The starting design was a 90-residue minibinder that lay with its second and fourth helices against the target, a bacterial antibiotic biosynthesis monooxygenase.

Starting design: ERRPRELRREHREQRREAARRGGLRIRDLILARQSNLEDIEDARRQGETFEEWVDEYVEDYRNPRDPLYETHARLARQLLRMQWDEVARR

Target: MEKFALLARVEAKAGKEKEVLEFLKSALPLAEAEPDTVRWYALQLGPSTFGIFDTFETEAGRAAHLNGKIAEALMANAAELLATAPVIEQVELLAIK

All structures and outcomes described here were predicted by computation, and none was measured in an experiment.

On binder helix 2, I26 rested against target A71 and E72, while R27 met target A63, L66 and N67. Binder I30 sat among target L66, M75 and I88, binder L31 reached target L66 and Q90, and binder R33 lay over target V87. On binder helix 4, L75 touched target A76, L79 touched target M75 and A85, and M82 settled where a target helix runs into a loop. Each trial was built on the current lead, which at first was this design.

Trial 1 changed R to K at position 33, T to S at position 71 and R to A at position 89. Binder R33 had covered target V87, T71 had no steady partner, and R89 had grazed target A83 and T84. The current lead was predicted to remain the better binder. The variant could not be placed on the target with confidence, so the loss could not be traced to any one substitution.

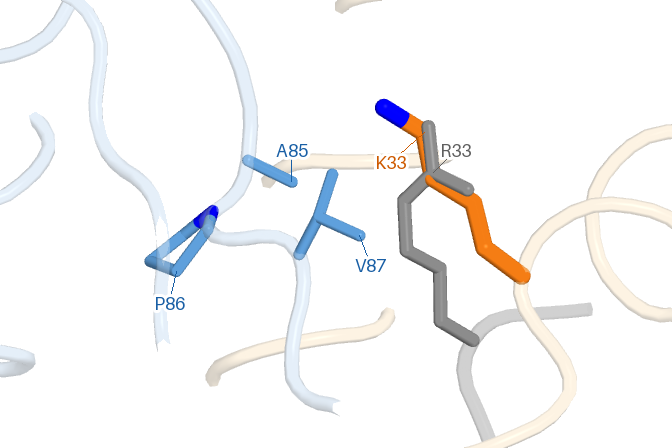
R to K at binder position 33, with the old side chain in gray, the new one in orange, and target A85, P86 and V87 in blue. These views use one predicted model apiece and draw its polar contacts as dashes; the discussion ignores those that don't recur across predictions.

Trial 2 changed M to L at position 82, where the methionine had nestled among target A78, A79, L82, T84 and A85. In terms of predicted binding, this was a large step backward. No reliable pose emerged. Leucine is similarly hydrophobic but branched and shorter in reach, so the site may need the slender, flexible shape of methionine.

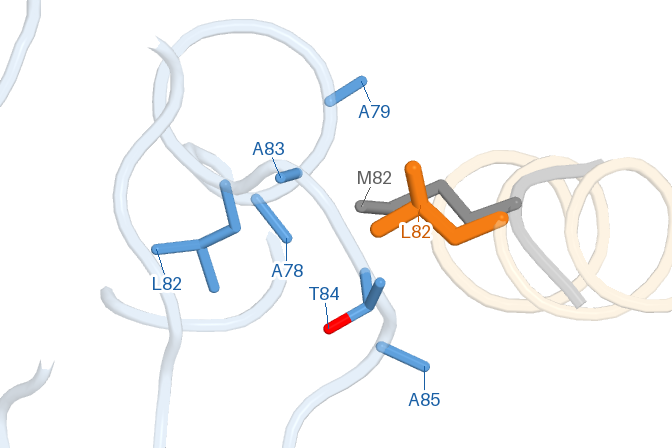
M to L at binder position 82, beside target A78, A79, L82, T84 and A85.

Trial 3 changed Q to F at position 78 in helix 4, where the glutamine had only brushed target M75 and A76. Carrying this substitution, the binder formed a much weaker modelled interaction than the current lead. Its placement was uncertain, leaving no contacts to explain the result, though a rigid ring may have been hard to accommodate at this edge.

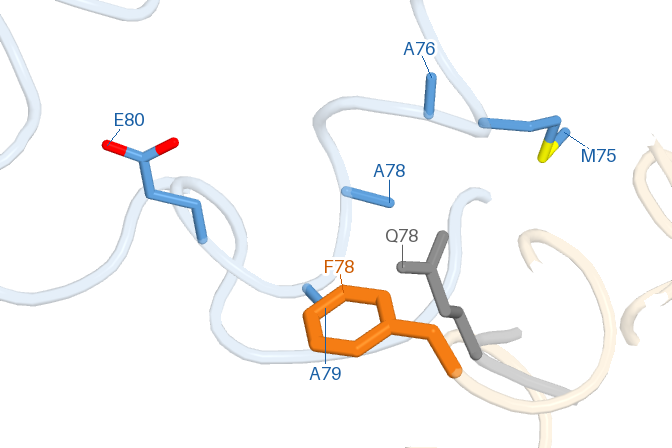
Q to F at binder position 78, with the variant laid onto the earlier pose near target M75, A76 and A79.

Trial 4 changed L to I at position 75, where the leucine had leaned on target A76. With this substitution, predicted binding improved greatly. The isoleucine kept target A76 and also reached target M75. Moving the branch closer to the backbone probably fitted the same hydrophobic volume more snugly against the target helix. This variant became the current lead.

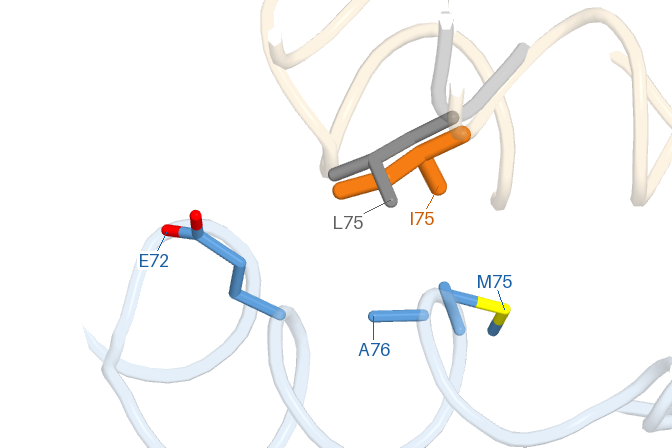
L to I at binder position 75, facing target E72, M75 and A76.

Trial 5 changed R to W at position 27, I to W at position 30 and L to W at position 79. Binder R27 had contacted target A63 and L66, with a backbone hydrogen bond to target N67, while I30 and L79 had flanked target M75. The calculations indicated that the set strongly disfavored complex formation. Binder W27 lacked the hydrogen bond, and W30 traded target L66 and I88 for A71, although W79 kept the leucine's partners. Binder L31 and Q83 gained contacts, but I26 came away from target A71 and E72. The combined bulk may have pried that part of the interface apart.

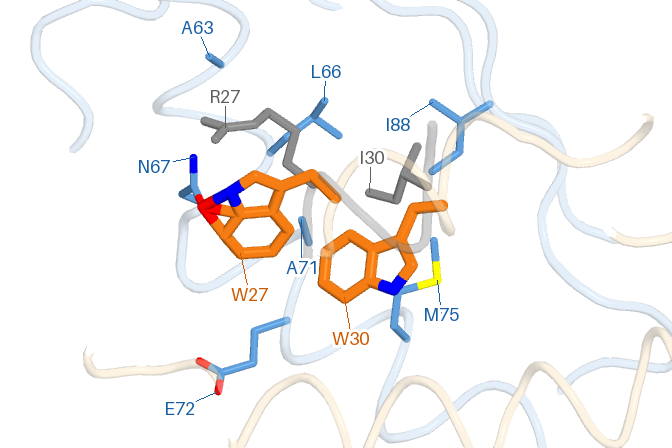
I to W at binder position 30 and R to W at position 27, with target L66, N67, A71, M75 and I88.

Trial 6 changed L to F at position 31, which in the current lead touched target Q90 on a strand. The current lead was predicted to be the better binder by far. The ring reached target L6, L66, I88, E89 and Q90, but the pose shifted. Despite new contacts along helix 4, binder I26 lost target A71 and E72, and R27 lost its hydrogen bond to target N67. Making room for the ring apparently cost more than its extra contacts returned.

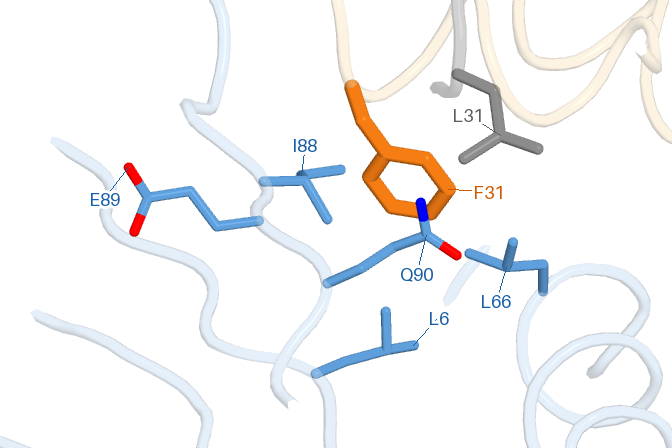
L to F at binder position 31, among target L6, L66, I88, E89 and Q90.

Trial 7 changed R to T at position 25, L to M at position 31 and M to K at position 82. Binder R25, in a loop, had skimmed target N67, L31 had touched target Q90, and M82 had filled the target's helix-loop junction. For computed binding, this was a major setback. The binder adopted a different pose, with M31 against target A78, A79, L82, T84 and A85, and neither T25 nor K82 in steady contact. A charged lysine probably suited that largely nonpolar site poorly, though its effect was not isolated.

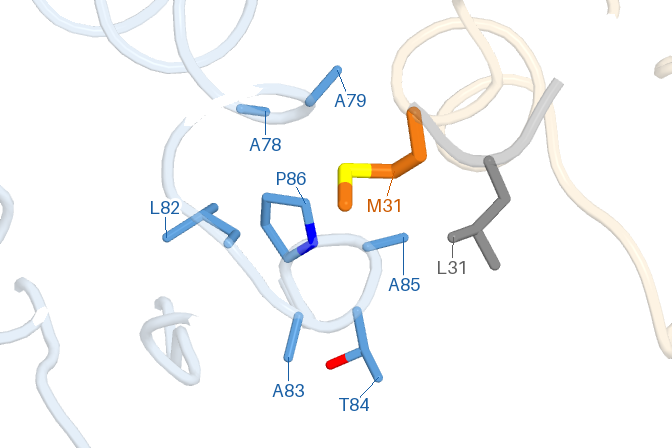
L to M at binder position 31, with the old binder laid onto the new pose near target A78, A79, L82, T84 and A85.

Trial 8 changed R to K at position 27, where the arginine had lain along target A63 and L66 and made a backbone hydrogen bond to target N67. With lysine, the binder's predicted interaction was far weaker than that of the current lead. No dependable pose was available to show why, but keeping the positive charge was evidently not enough.

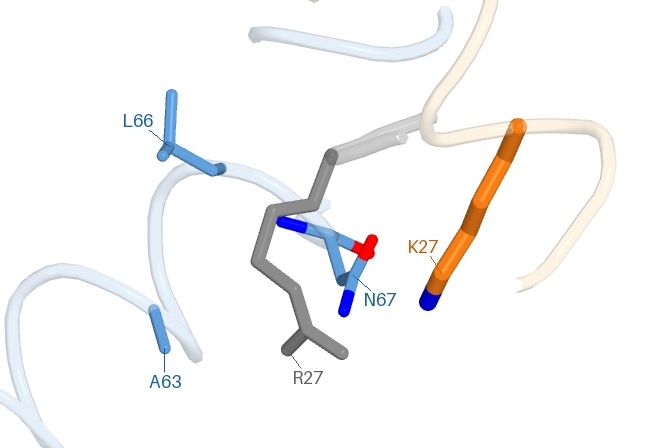
R to K at binder position 27, with the variant laid onto the earlier pose beside target A63, L66 and N67.

Trial 9 changed M to Y at position 82, replacing the side chain held between target A78 and A79 and the following loop. Once tyrosine was introduced, binding was expected to weaken sharply. The complex had no trustworthy arrangement. As with leucine, shape was a likely cause, since a broad ring cannot bend into a recess as methionine can.

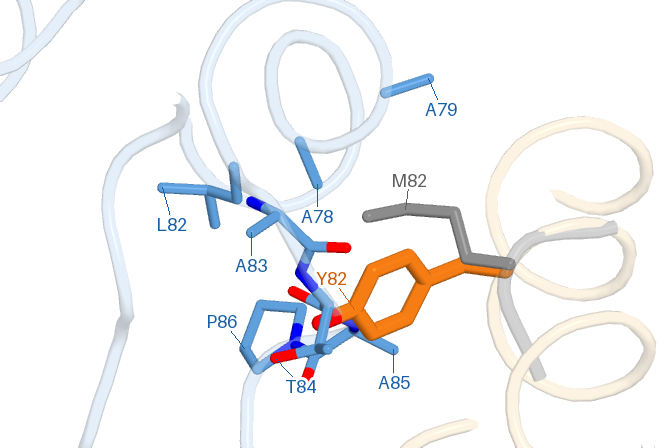
M to Y at binder position 82, with the variant laid onto the earlier pose among target A78, A79, L82, T84 and A85.

Trial 10 changed R to I at position 27, again the residue facing target A63, L66 and N67. The calculations indicated that this disfavored complex formation. The isoleucine touched the same target residues and kept the backbone hydrogen bond, so the contacts did not explain the decline.

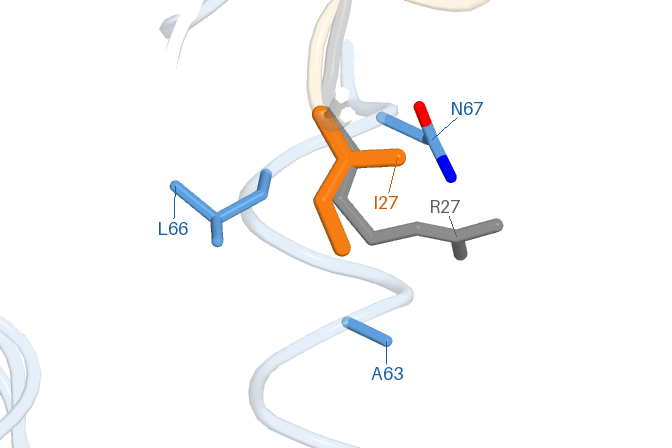
R to I at binder position 27, next to target A63, L66 and N67.

Trial 11 changed I to Y at position 26, T to Y at position 71 and M to I at position 82. Binder I26 had rested on target A71 and E72, T71 had just reached target E72, and M82 had occupied the helix-loop junction. The current lead remained much the better binder in the prediction. The variant's position on the target was unresolved. Losing the methionine was a plausible cause, given trials 2 and 9, but either tyrosine could have contributed.

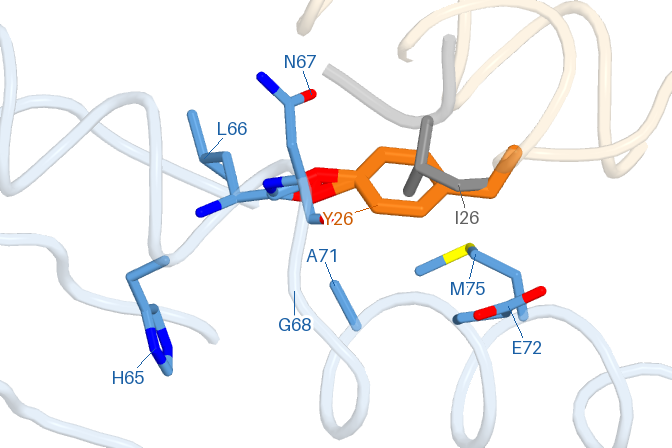
I to Y at binder position 26, near target N67, A71, E72 and M75.

Trial 12 changed L to P at position 79, where the leucine had bridged target M75 and A85. In terms of modelled binding, this was a long step backward. No convincing pose was found. Proline lacks the backbone amide hydrogen that a helix uses for hydrogen bonding, and it probably distorted helix 4 between binder I75 and M82.

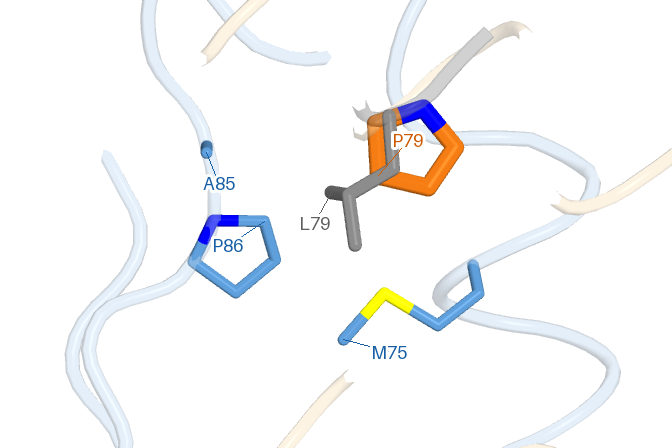
L to P at binder position 79, with target M75, A85 and P86.

Trial 13 changed L to F at position 24, R to S at position 27 and T to R at position 71. Binder L24, in a loop, had no lasting target contact, R27 had met target A63, L66 and N67, and T71 had grazed target E72. Carrying these substitutions, the binder formed a stronger predicted interaction than the current lead. Binder S27 gave up target A63 but kept target L66 and the backbone hydrogen bond, and formed a further hydrogen bond to target N67. Binder R71 made a salt bridge with target E72, while F24 still had no steady partner. Binder L31 also gained target L66, and I75 gained target E72. The new polar pairings offered a reasonable explanation, although no substitution was tested alone. All three were carried forward in the current lead.

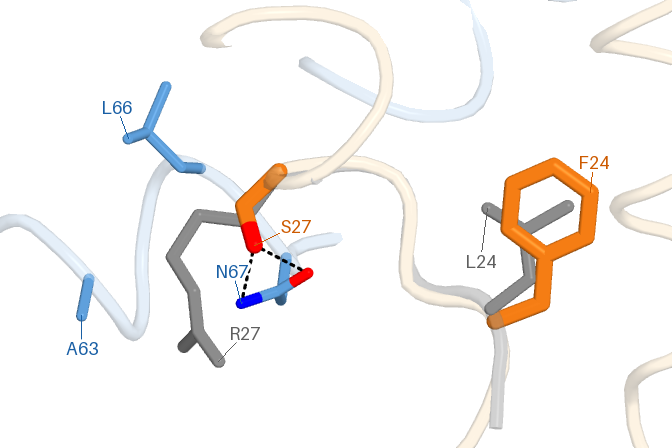
R to S at binder position 27 and L to F at position 24, shown with target A63, L66 and N67.

Trial 14 changed I to F at position 75, where the isoleucine now lay against target E72, M75 and A76. With phenylalanine in place, computed binding weakened. The ring kept the same partners, and binder I26 gained target M75, so the contacts gave no clear cause. Together with trial 4, the result suggested that the particular shape of isoleucine mattered more here than hydrophobic bulk.

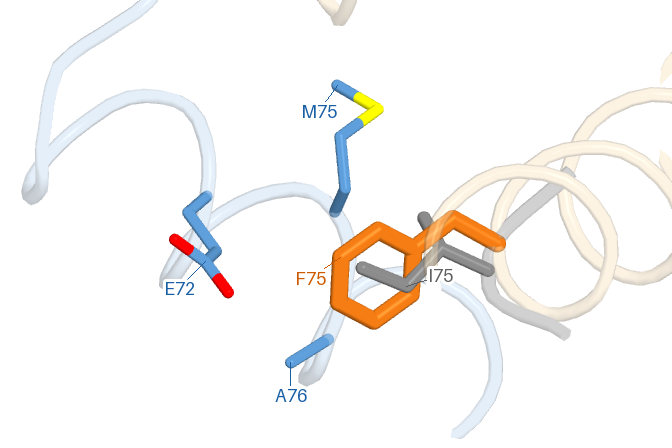
I to F at binder position 75, against target E72, M75 and A76.

Trial 15 changed S to N at position 27, I to Y at position 30 and I to M at position 75. Binder S27 had hydrogen bonded to target N67, I30 had sat among target L66, M75 and I88, and I75 had covered target E72, M75 and A76. By calculation, the combination heavily disfavored complex formation. Binder Y30 spread over more of the target and hydrogen bonded to the backbone of target A71 and M75, and binder M75 kept the isoleucine's partners. However, binder N27 lacked the hydrogen bonds to target N67, and M82 lost target A79. Those losses may have outweighed what the tyrosine added.

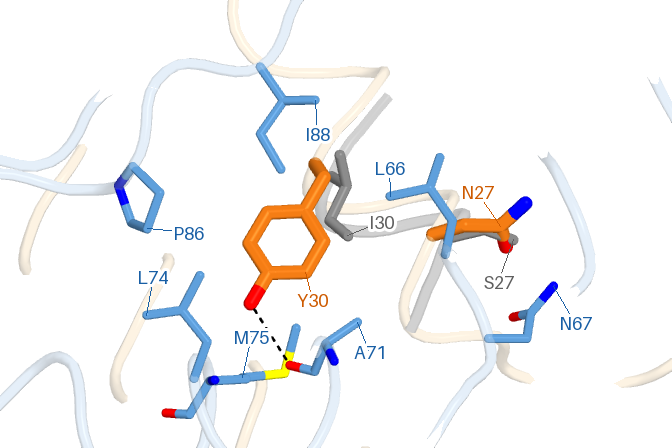
I to Y at binder position 30 and S to N at position 27, with target L66, N67, A71, M75 and I88.

Trial 16 changed Q to M at position 78, where the glutamine had lightly touched target A76 and A79. The variant was predicted to roughly match the current lead as a binder, and it was not kept. Methionine made the same glancing contacts, probably burying too little surface for its hydrophobicity to help, while its flexibility may have avoided the trouble seen with phenylalanine.

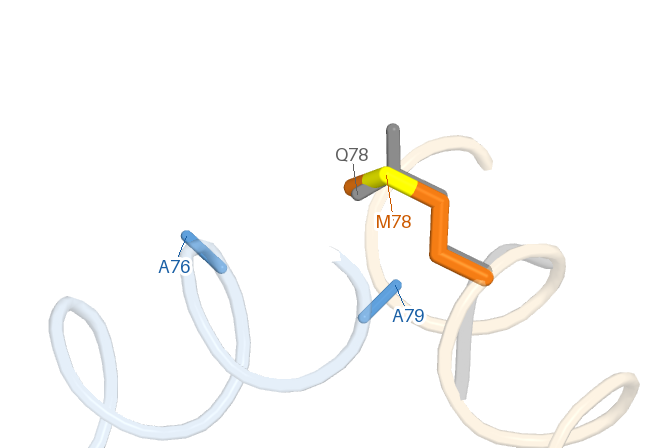
Q to M at binder position 78, beside target A76 and A79.

Trial 17 changed L to V at position 79, where the leucine had contacted target M75 and A85. In terms of predicted binding, this was an improvement. The valine kept target M75 and released target A85, and binder L29 now reached target M75 as well. A smaller hydrophobic side chain that, unlike proline, preserves helical hydrogen bonding may have let both helices settle around that methionine. This variant became the current lead.

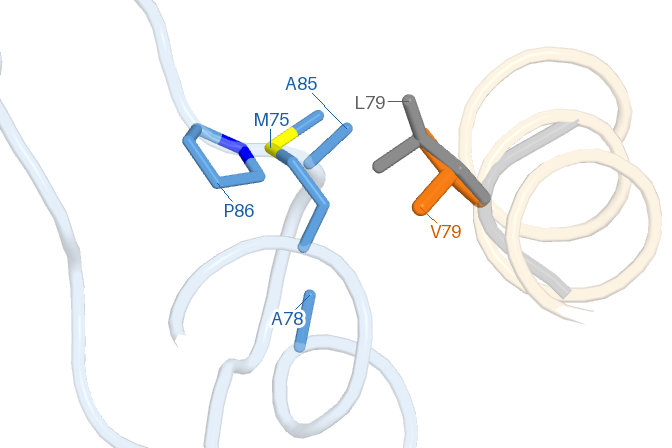
L to V at binder position 79, near target M75, A78, A85 and P86.

Trial 18 changed E to Y at position 86, a helix 4 site with no consistent target contact. Carrying tyrosine, the binder formed a modelled interaction about equal to that of the current lead. The ring only skimmed target T84, probably too peripheral a contact to matter, and the substitution was not retained.

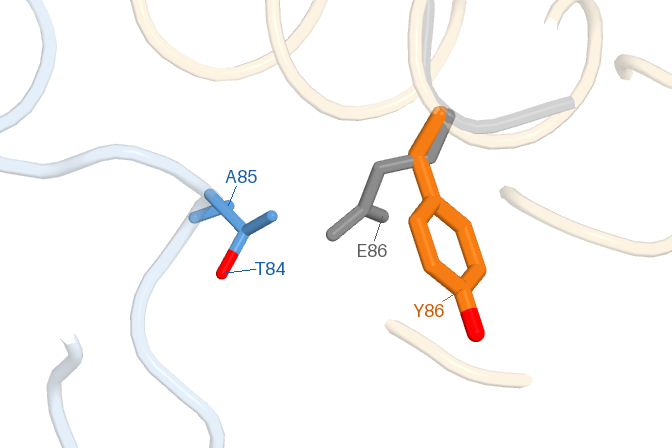
E to Y at binder position 86, near target T84 and A85.

The best design overall came from trial 17. It carried L to F at position 24, R to S at position 27, T to R at position 71, L to I at position 75 and L to V at position 79. It was predicted to bind far better than the starting design, with a confidently modelled interface.

Final design: ERRPRELRREHREQRREAARRGGFRISDLILARQSNLEDIEDARRQGETFEEWVDEYVEDYRNPRDPLYERHARIARQVLRMQWDEVARR

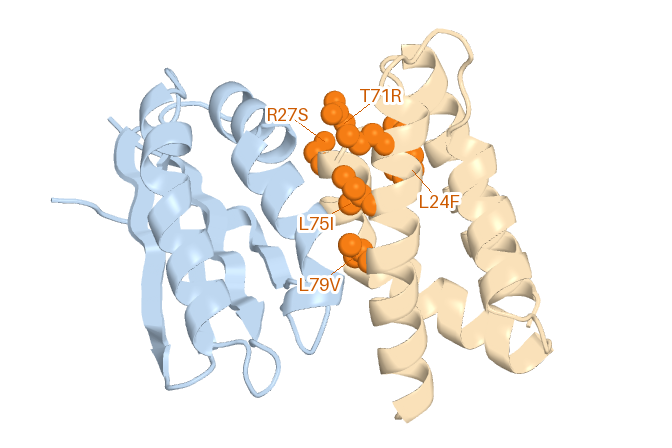
The whole final complex, with the target in pale blue, the binder in pale orange and the side chains that differ from the start as orange spheres.

For this target, the predictions favored compact aliphatic side chains gathered around target M75: binder L29 and I30 from helix 2, and I75 and V79 from helix 4. Binder I26, L31 and R33 extended this surface over the target's helical and strand residues. At binder position 82 they favored methionine, since every variant that removed it from the helix-loop junction fared far worse. At the polar edge they favored serine at binder position 27, hydrogen bonded to target N67, and arginine at position 71, paired with target E72, although these were assessed only together and alongside binder F24.

The predictions argued against proline within helix 4, lysine or isoleucine at binder position 27, and phenylalanine at positions 31, 75 or 78. Aromatic residues at binder positions 26, 27, 30 and 79 also fared poorly, though only in combinations. Methionine at position 78 and tyrosine at position 86 made little difference. Within the hydrophobic patch, modest side chains that fitted the existing pose were favored over larger ones, even when those touched more of the target.